# Editing a nanobody against an RNA 2',3'-cyclic phosphodiesterase

The target is RNA 2',3'-cyclic phosphodiesterase from Balneolales.

Target sequence: MMRLFTAIAIPDDVREKLASIQPEHPDIRQTPESQIHLTLRFIGETDKTLTRRVLHALTHVAFRPFEITLSGTGCFPNPSSPYVLWAGVRYHPVMGDLYDTMQEELFRTGIPYQNRAFHPHITLGRVRQSEKKRPDEKPPLAPVLEDFLQGEASRFEVTFDVNCFRLYQSRLHSGGAIHHCLREYKAD

Starting nanobody, numbered sequentially along the chain: QVQLVESGGGLVQPGGSLRLSCAASGSDISDAMMGWYRQAPGKQRELVAHILVKGKAIYADSVKGRFTISRDNAKNTVYLQMNSLKPEDTAVYYCNERREYYDYYDDDGYTYKNSWGQGTQVTVSS

Modelled complex:
């Protein structure tokens, strides 16, 4: 079984800028710079046969090159209970069409449509929920989160060209998930 | 614990119609994606139709125009109206409930939970 997702790779210079706004705290696991990406569609667990059908079906996903703007910061599920800290992605109609076409092609392989609305974002960090001990031995988390959501990082904005998307395998590792690129699909 | 009970299967002549029902208990289908799958002897289970929470219905190419999926949230029941049936539609039909959970601990996206019914036989034969 392979755990699959599609994503837009982030250029190295943009990844450096994103890394510069990552919040720092013992209770925040930062996304490694090399793993920063923009997920298009989570596919999930696939066997060998379905994996091969997905690899082929994605060749039918056509799109034109477009410019994407990353803008602002946020969190999931909400600021009162933040688990995922992210950089925002400004809507672009070509990206919406890419996602929709990708859903149609994946459906032809037997993969159901994703029920949730497409909400593009770039994960920069995750808040650890397991506290082993004494909060008084750590700096407080709340000011770091407030600064990320409302401070200078929240005014972050950068633009880059999208010329391809990639299919990744996600594999568990002792230090977190590791992503392996299985194939790259170029824009027209 | 989620239980899905299919009914409405049977023997029908080519060109005929059947309506499958799937009654759910232990779960509120109004916030889940519901679907129908089928499995013919010696073949893999295949997706027939699903209906999103917001009501969009999606169909396999082989059944488009002939089958209609619908839901009645008040009865906690999902339906598959099957018209213009063909021998190729002969299979065991399974109801599916699929729930998506964002994986706040995994960089890759979502965790899925699938619940399945026991199936109802549909046979299209003269």
């Amino acid at each position: 079984m392979m755990r699959l997702f599609t994503a837009i790779a982030i250029p190295d210079d943009v990844r450096e800028k994103l890394a510069s706004i990552q919040p720092e705290h013992p209770d925040i696991r930062q996304t490694p710079e090399s793993q920063i990406h923009l997920t298009l569609r989570f596919i999930g667990e696939t066997d060998k046969t379905l994996t091969r059908r997905v690899l082929h079906a994605l060749t039918h996903v056509a799109f034109r090159p477009f410019e994407i703007t990353l803008s602002g910061t946020g969190c999931f599920p909400n600021p009162s209970s933040p688990y995922v800290l992210w950089a925002g992605v400004r809507y672009h109609p070509v990206m919406g069409d890419l996602y929709d076409t990708m859903q149609e092609e994946l459906f032809r392989t037997g993969i159901p449509y994703q029920n949730r609305a497409f909400h593009p974002h770039i994960t920069l960090g995750r808040v650890r929920q397991s506290e082993k001990k004494r909060p008084d031995e750590k700096p407080p988390l709340a000011p770091v989160l407030e600064d990320f959501l409302q401070g200078e990082a929240s005014r972050f904005e950068v633009t880059f060209d999208v010329n391809c998307f990639r299919l990744y395998q996600s594999r568990l590792h002792s230090g977190g998930a590791i992503h392996h690129c299985l194939r790259e699909y170029k824009a027209d | 614990q989620v239980q899905l009970v299919e009914s409405g299967g049977g023997l029908v002549q080519p060109g005929g119609s059947l309506r499958l029902s799937c009654a759910a208990s232990g779960s509120d289908i109004s916030d889940a994606m519901m679907g129908w799958y089928r499995q013919a002897p010696g073949k893999q289970r295949e997706l027939v139709a699903h209906i999103l929470v917001k009501g969009k219905a999606i169909y396999a190419d082989s059944v488009k125009g002939r089958f209609t999926i619908s839901r009645d949230n008040a009865k906690n029941t999902v339906y598959l109206q099957m018209n213009s049936l063909k021998p190729e539609d002969t299979a065991v039909y399974y109801c599916n409930e699929r729930r998506e959970y964002y994986d706040y601990y995994d960089d890759d996206g979502y965790t899925y939970k699938n619940s399945w019914g026991q199936g109802t036989q549909v046979t299209v034969s003269s």

All structures and binding effects here are model predictions, and experiments might show something different.

## 1. V53I and K56E

In the binder's CDR2, Val53 rests against target Asn115 and hydrogen-bonds to it through the backbone, while Lys56 grazes target Tyr113. What do V53I and K56E do to predicted affinity?

They lower it, and the starting design remains the parent sequence. The candidate has no reliable pose, so whether the extra bulk or the charge reversal is responsible stays open.

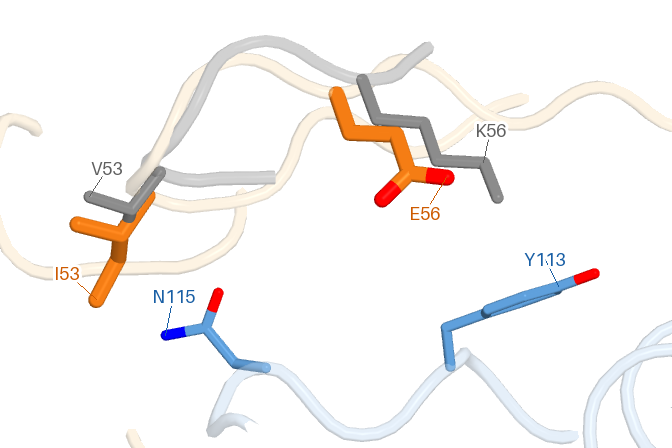
V53I and K56E near target Tyr113 and Asn115, with old side chains gray, new ones orange and target residues blue. The close-ups each come from a single predicted structure, whose polar contacts are dashed; a bond that most other predictions lack is treated as absent in the text.

## 2. E100L and D103Q

In CDR3, binder Glu100 lies against target Gln114 and Asn115 and hydrogen-bonds with the backbone of Asn115 and Arg116. Binder Asp103 only brushes target Arg126. Is predicted binding preserved with E100L and D103Q?

No, it is greatly reduced, and both edits are dropped. No dependable pose emerges. Leucine's side chain cannot make hydrogen bonds, a plausible cost, though removing acids near target arginines may also matter.

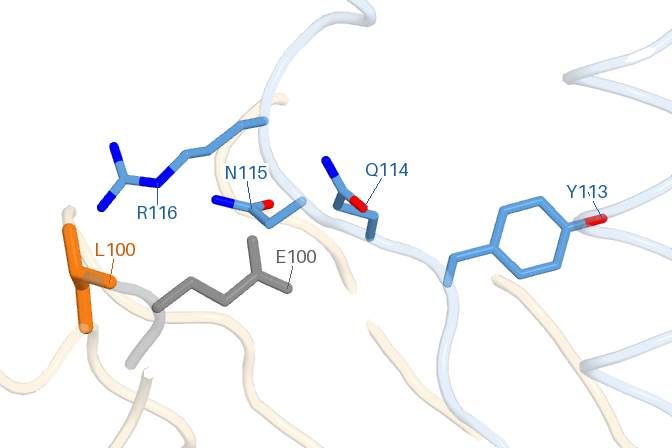
E100L, laid onto the earlier design's pose, beside target Tyr113, Gln114, Asn115 and Arg116.

## 3. L52E and Y110L

Binder Leu52 in CDR2 lightly touches target Tyr113 and Asn115, and binder Tyr110 in CDR3 leans on target Phe42 and Arg116. In short, what is the expected effect of L52E and Y110L?

They are expected to diminish binding sharply, so the parent sequence stands. The placement is too uncertain to read contacts from. Losing a ring suited to phenylalanine and arginine neighbours could hurt, as could putting a charge at binder position 52.

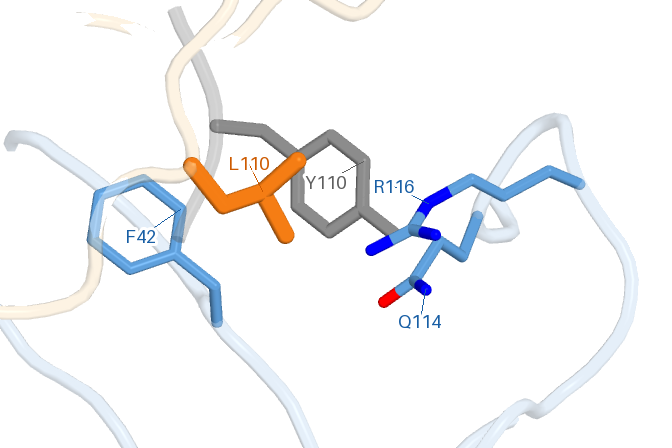
Y110L with target Phe42, Gln114 and Arg116.

## 4. I58Y and Y105G

Binder Ile58 in CDR2 sits against target Phe107, on a helix, and Tyr113, on a loop. Binder Tyr105 in CDR3 contacts target Gln129. Is predicted binding worse or better with I58Y and Y105G?

Better, and this candidate becomes the parent sequence. Binder Tyr58 keeps both aromatic partners, and Gly105 makes a backbone hydrogen bond to target Arg29. Framework Leu47 gains target Gly110 and Pro112, though some contacts elsewhere lapse. A broader ring may suit the aromatic patch, and glycine may let CDR3 relax, but their shares cannot be separated.

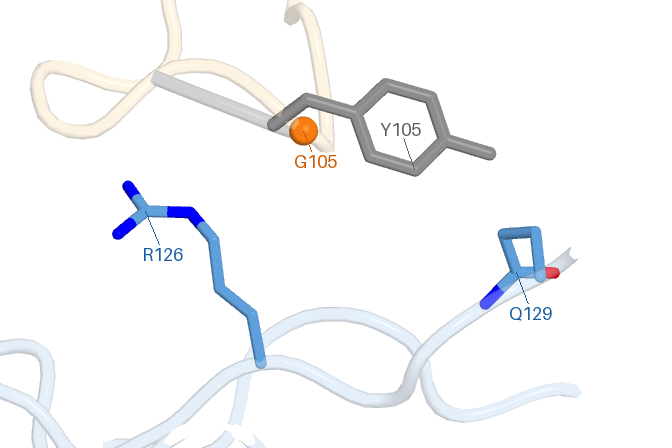
Y105G with target Arg126 and Gln129.

## 5. Y58L and D107A

Binder Tyr58 lies on target Phe107 and Tyr113, and the backbone of binder Asp107 in CDR3 hydrogen-bonds to target Arg126. Are Y58L and D107A predicted to be affinity-enhancing, affinity-reducing or affinity-neutral?

Affinity-reducing, so neither is kept. Both positions retain their partners, but binder Leu47 loses target Pro112. The contacts explain little; leucine may simply cover the aromatic patch less well.

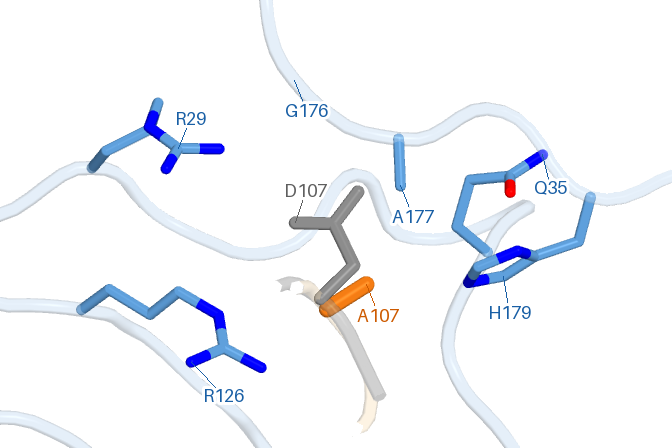
D107A among target Arg29, Gln35, Arg126, Gly176, Ala177 and His179.

## 6. Y58K and R98Y

Binder Tyr58 contacts target Phe107 and Tyr113. Binder Arg98 in CDR3 rests on target Pro112, near the like charge of target Arg41. What do Y58K and R98Y do to computed affinity?

They lower it greatly and are discarded. No trustworthy pose is found. Any relief of charge repulsion seems outweighed, perhaps because lysine replaces a ring poorly or because tyrosine does not fit at binder position 98.

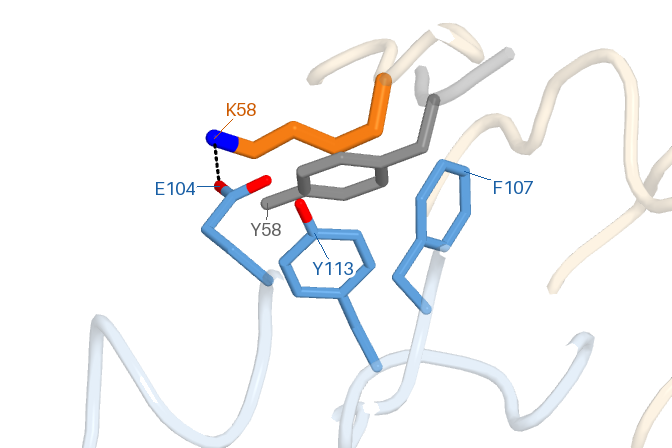
Y58K beside target Glu104, Phe107 and Tyr113.

## 7. L52V and G109Y

Binder Leu52 now presses on target Asn115, and binder Gly109 in CDR3 has only a glancing contact with target Arg126. Is modelled binding preserved with L52V and G109Y?

No, it is reduced, and the parent sequence stays. Binder Val52 still reaches target Asn115, and Tyr109 settles against target Arg3, Phe5, Phe42 and Ser170, while binder Tyr102 loses target Phe76. Added contact need not help: replacing glycine may strain the loop, or the shorter valine may fit less snugly.

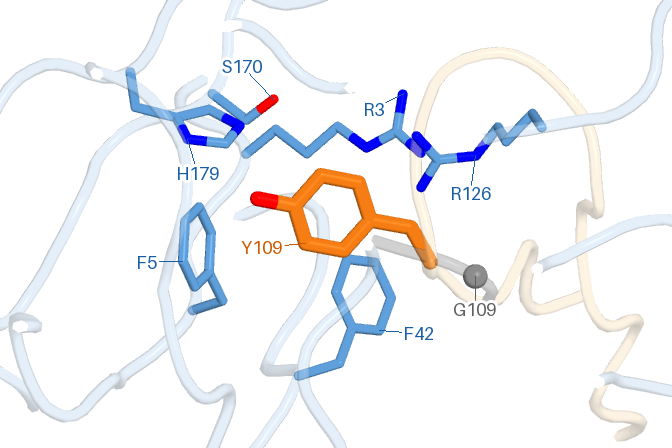
G109Y among target Arg3, Phe5, Phe42, Arg126, Ser170 and His179.

## 8. Y104V and D107N

Binder Tyr104 in CDR3 lies against target Pro77 and Tyr83, and both it and binder Asp107 make backbone hydrogen bonds to target Arg126. Briefly, what is the expected effect of Y104V and D107N?

They are expected to have essentially no effect and are not carried forward. Binder Val104 loses target Pro77 but keeps its other partners. Binder Asn107 trades target Arg126 for a hydrogen bond to Arg3 and contact with Phe42. The gains and losses may cancel.

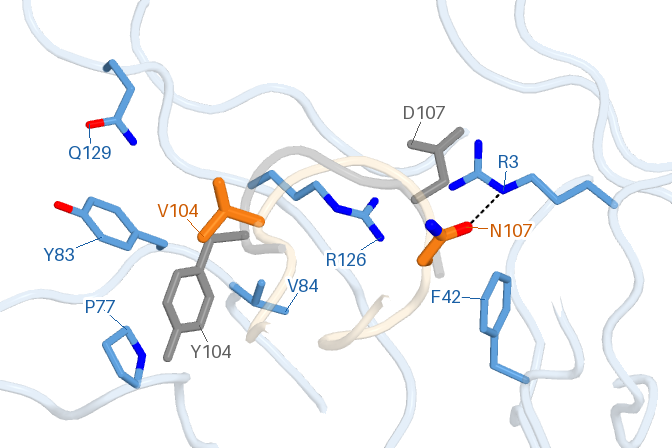
D107N and Y104V with target Arg3, Phe42, Pro77, Tyr83, Val84, Arg126 and Gln129.

## 9. Y58I and D106Q

Binder Tyr58 covers target Phe107 and Tyr113, and binder Asp106 in CDR3 hydrogen-bonds to target Arg126 through its backbone. Is predicted binding worse or better with Y58I and D106Q?

Worse, leaving the parent sequence unchanged. The restored binder Ile58 touches the same aromatic pair, but Gln106 only skims target Arg126 and Leu172. The missing ring, the lost hydrogen bond and the loss of an acid near arginine could each contribute.

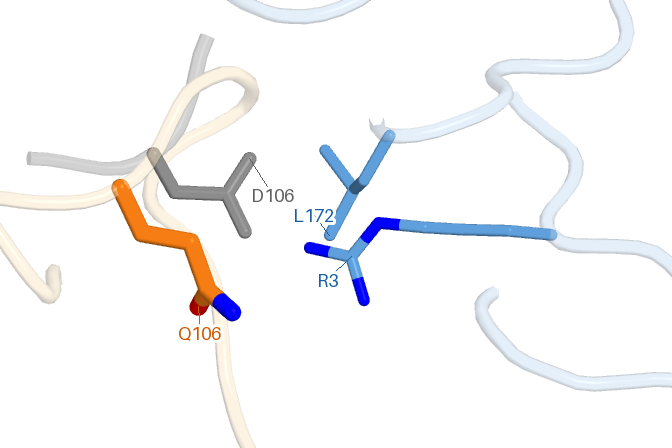
D106Q with target Arg3 and Leu172.

## 10. Y102M and Y110W

In CDR3, binder Tyr102 contacts target Phe76 and Val84 and hydrogen-bonds to His121, while binder Tyr110 lies along target Arg116. Do Y102M and Y110W come out as affinity-enhancing, affinity-reducing or affinity-neutral in the prediction?

Affinity-neutral, and they are not adopted. Binder Met102 keeps only target Phe76, and Trp110 stays on target Arg116. In this pose a hydrophobic chain at binder position 102 and another aromatic at 110 appear adequate, although one edit could mask the other.

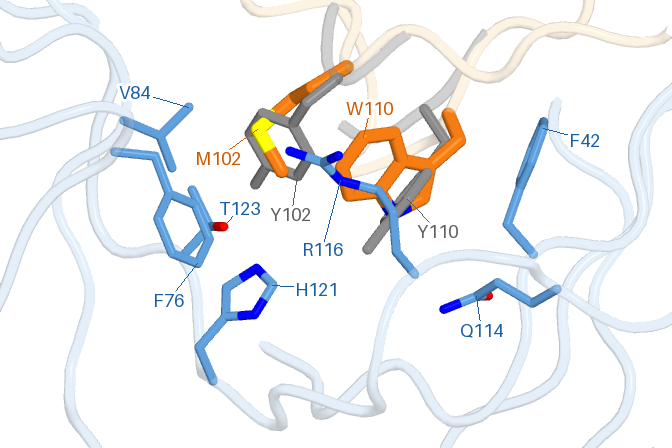
Y102M and Y110W with target Phe42, Phe76, Val84, Gln114, Arg116, His121 and Thr123.

## 11. D107E and D108E

Binder Asp107 has its backbone bond to target Arg126, and its CDR3 neighbour Asp108 sits loosely by target Phe5, His37, Phe42 and Arg126. What do D107E and D108E do to predicted affinity?

They raise it, giving a new parent sequence with a shifted pose. Binder Glu107 lies on target Phe42. Binder Glu108 forms salt bridges with target Arg29 and Arg126 and hydrogen-bonds with Arg3 and Ala177. Framework Tyr37 and Gln44 gain hydrogen bonds to target Gly110 and Arg53, respectively, while binder Glu100 loosens.

Glutamate is one carbon longer than aspartate, which probably brings the charge within reach of the arginines, though the credit belongs to the pair.

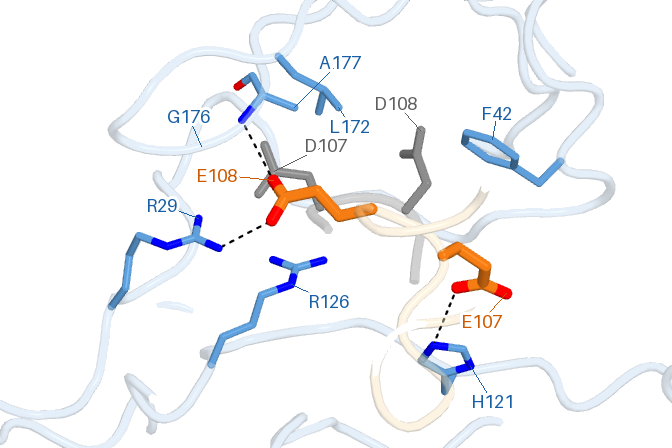
D108E and D107E among target Arg29, Phe42, His121, Arg126, Leu172, Gly176 and Ala177.

## 12. R98A and Y102D

Binder Arg98 still sits on target Pro112 near Arg41. Binder Tyr102 now hydrogen-bonds to target Gln114 and lies against Arg116. Is predicted binding preserved with R98A and Y102D?

No, it falls steeply, and both edits are dropped. Binder Ala98 has no lasting contact, Asp102 forms a salt bridge with target Arg116, and the new framework hydrogen bonds disappear. Better charge matching apparently cannot make up for the packing that large side chains supplied.

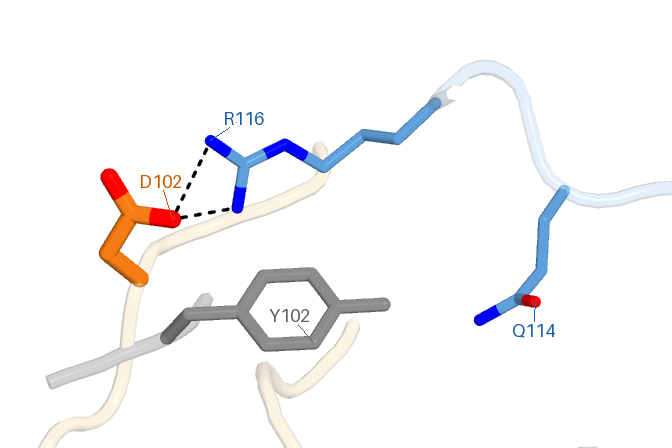
Y102D with target Gln114 and Arg116.

## 13. Y58R and Y59R

In CDR2, binder Tyr58 rests on target Phe107 and Tyr113, while Tyr59 just grazes that phenylalanine. What is the expected effect of Y58R and Y59R?

They are expected to diminish binding greatly, and the parent sequence stands. The arginines keep the same neighbours, but the pose moves, and binder Tyr37, Gln44 and Tyr102 lose hydrogen bonds. Added positive charge may suit this aromatic patch poorly, especially on an arginine-rich face.

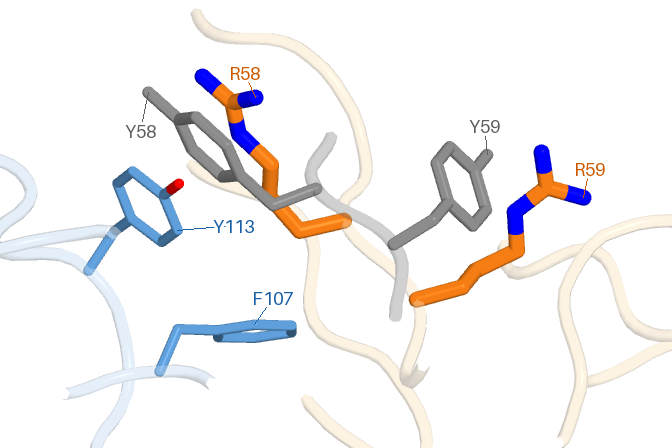
Y58R and Y59R beside target Phe107 and Tyr113.

## 14. Y102E and Y112H

Binder Tyr102 engages target Gln114 and Arg116. Binder Tyr112 in CDR3 lies on target Gly44 and hydrogen-bonds to the backbone of Glu45. Is modelled binding worse or better with Y102E and Y112H?

Worse, so neither is kept. Binder Glu102 hardly reaches target Arg116, and His112 moves to target Phe42, giving up the hydrogen bond. Together with candidate 12, this suggests that an acid is a poor substitute at binder position 102, though neither candidate isolates it.

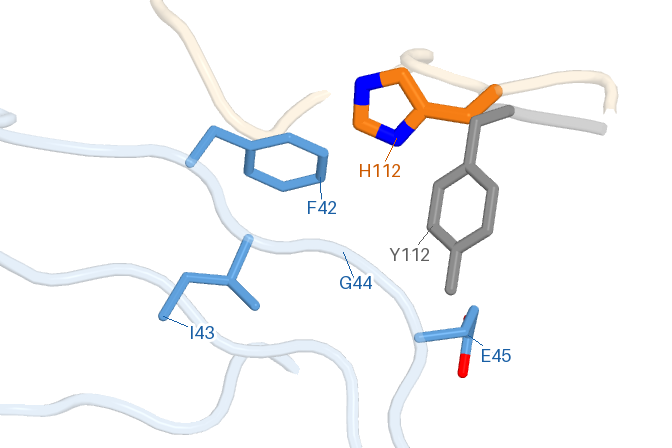
Y112H with target Phe42, Ile43, Gly44 and Glu45.

## 15. Y58V and D103M

Binder Tyr58 lies on target Phe107 and Tyr113, and binder Asp103 brushes target Tyr83. Are Y58V and D103M computed to be affinity-enhancing, affinity-reducing or affinity-neutral?

Affinity-reducing, and the parent sequence is retained. Binder Val58 keeps both partners, Met103 finds no stable one, and framework Tyr37 and Gln44 lose their hydrogen bonds. A small side chain at binder position 58 may support this side of the interface less well.

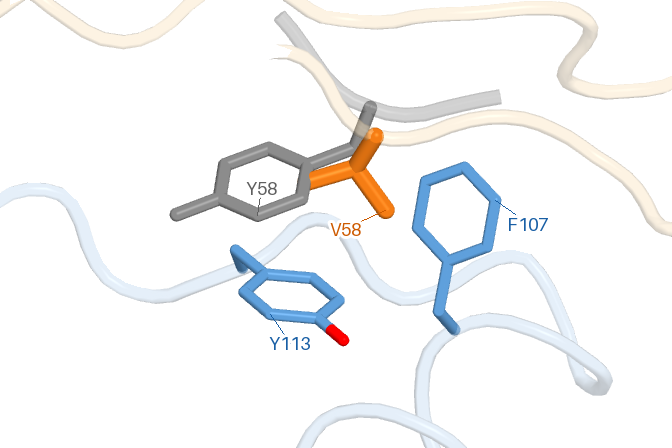
Y58V beside target Phe107 and Tyr113.

## 16. G105Y and Y112N

Binder Gly105 now sits lightly by target Phe76 and Arg116, and binder Tyr112 contacts target Gly44 and the backbone of Glu45. What do G105Y and Y112N do to predicted affinity?

They raise it, and both are kept. Binder Tyr105 nestles among target Phe76, Arg116, His119 and His121 and hydrogen-bonds to the backbone of Ala117. Binder Asn112 only skims target Ile43 and Gly44.

The filled pocket is the likelier reason, though it is not tested alone. Tyrosine was removed from this same position in candidate 4, when it faced target Gln129; the loop's rearrangement seems to have given it a better site.

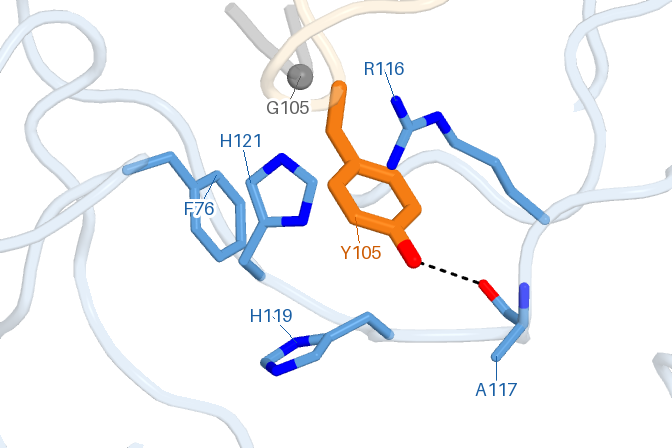
G105Y among target Phe76, Arg116, Ala117, His119 and His121.

## The resulting design

Candidate 16 is the best overall, with a confidently modelled interface and predicted binding far better than at the start. Its net edits are I58Y, D107E, D108E and Y112N.

Final sequence: QVQLVESGGGLVQPGGSLRLSCAASGSDISDAMMGWYRQAPGKQRELVAHILVKGKAYYADSVKGRFTISRDNAKNTVYLQMNSLKPEDTAVYYCNERREYYDYYDEEGYTNKNSWGQGTQVTVSS

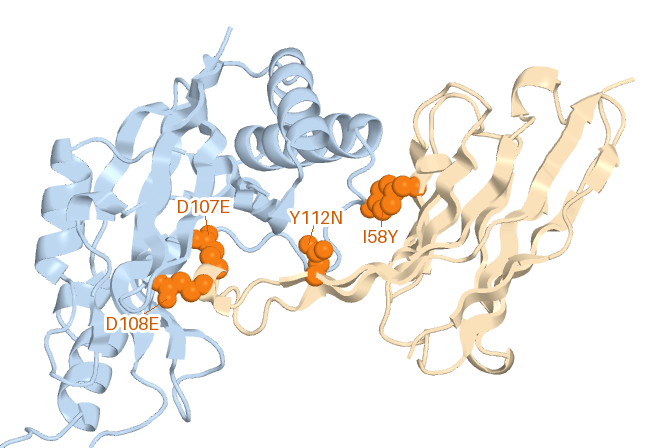
The final complex, with the target pale blue, the binder pale orange and side chains that differ from the start as orange spheres.

## What does this target want from a binder?

The predictions favor tyrosine at binder position 58, against target Phe107 and Tyr113, with framework Leu47 alongside. Every candidate replacing that tyrosine with an aliphatic or basic residue loses predicted affinity, though each carries a second edit. Binder Leu52, Val53 and Glu100 hold the target loop around Asn115, and Arg98 rests on target Pro112.

In CDR3, they favor acids with enough reach. Binder Glu108 pairs with target Arg29 and Arg126, Asp106 with Arg126 and Asp103 with Arg116, while Glu107 hydrogen-bonds to target His37 and Thr39. Large, uncharged side chains supply the packing: binder Tyr105 fills the pocket by target Phe76 and His121, Tyr102 and Tyr110 lie on target Phe42, and Tyr104 meets target Pro77 and Tyr83.

With the caution that all edits come in pairs, the predictions argue against new positive charges at binder positions 58 and 59, acids at 102, bulk at 109, and replacing Arg98 or Glu100. A new salt bridge or extra contact is no guarantee of better predicted binding if the rest of the interface gives way.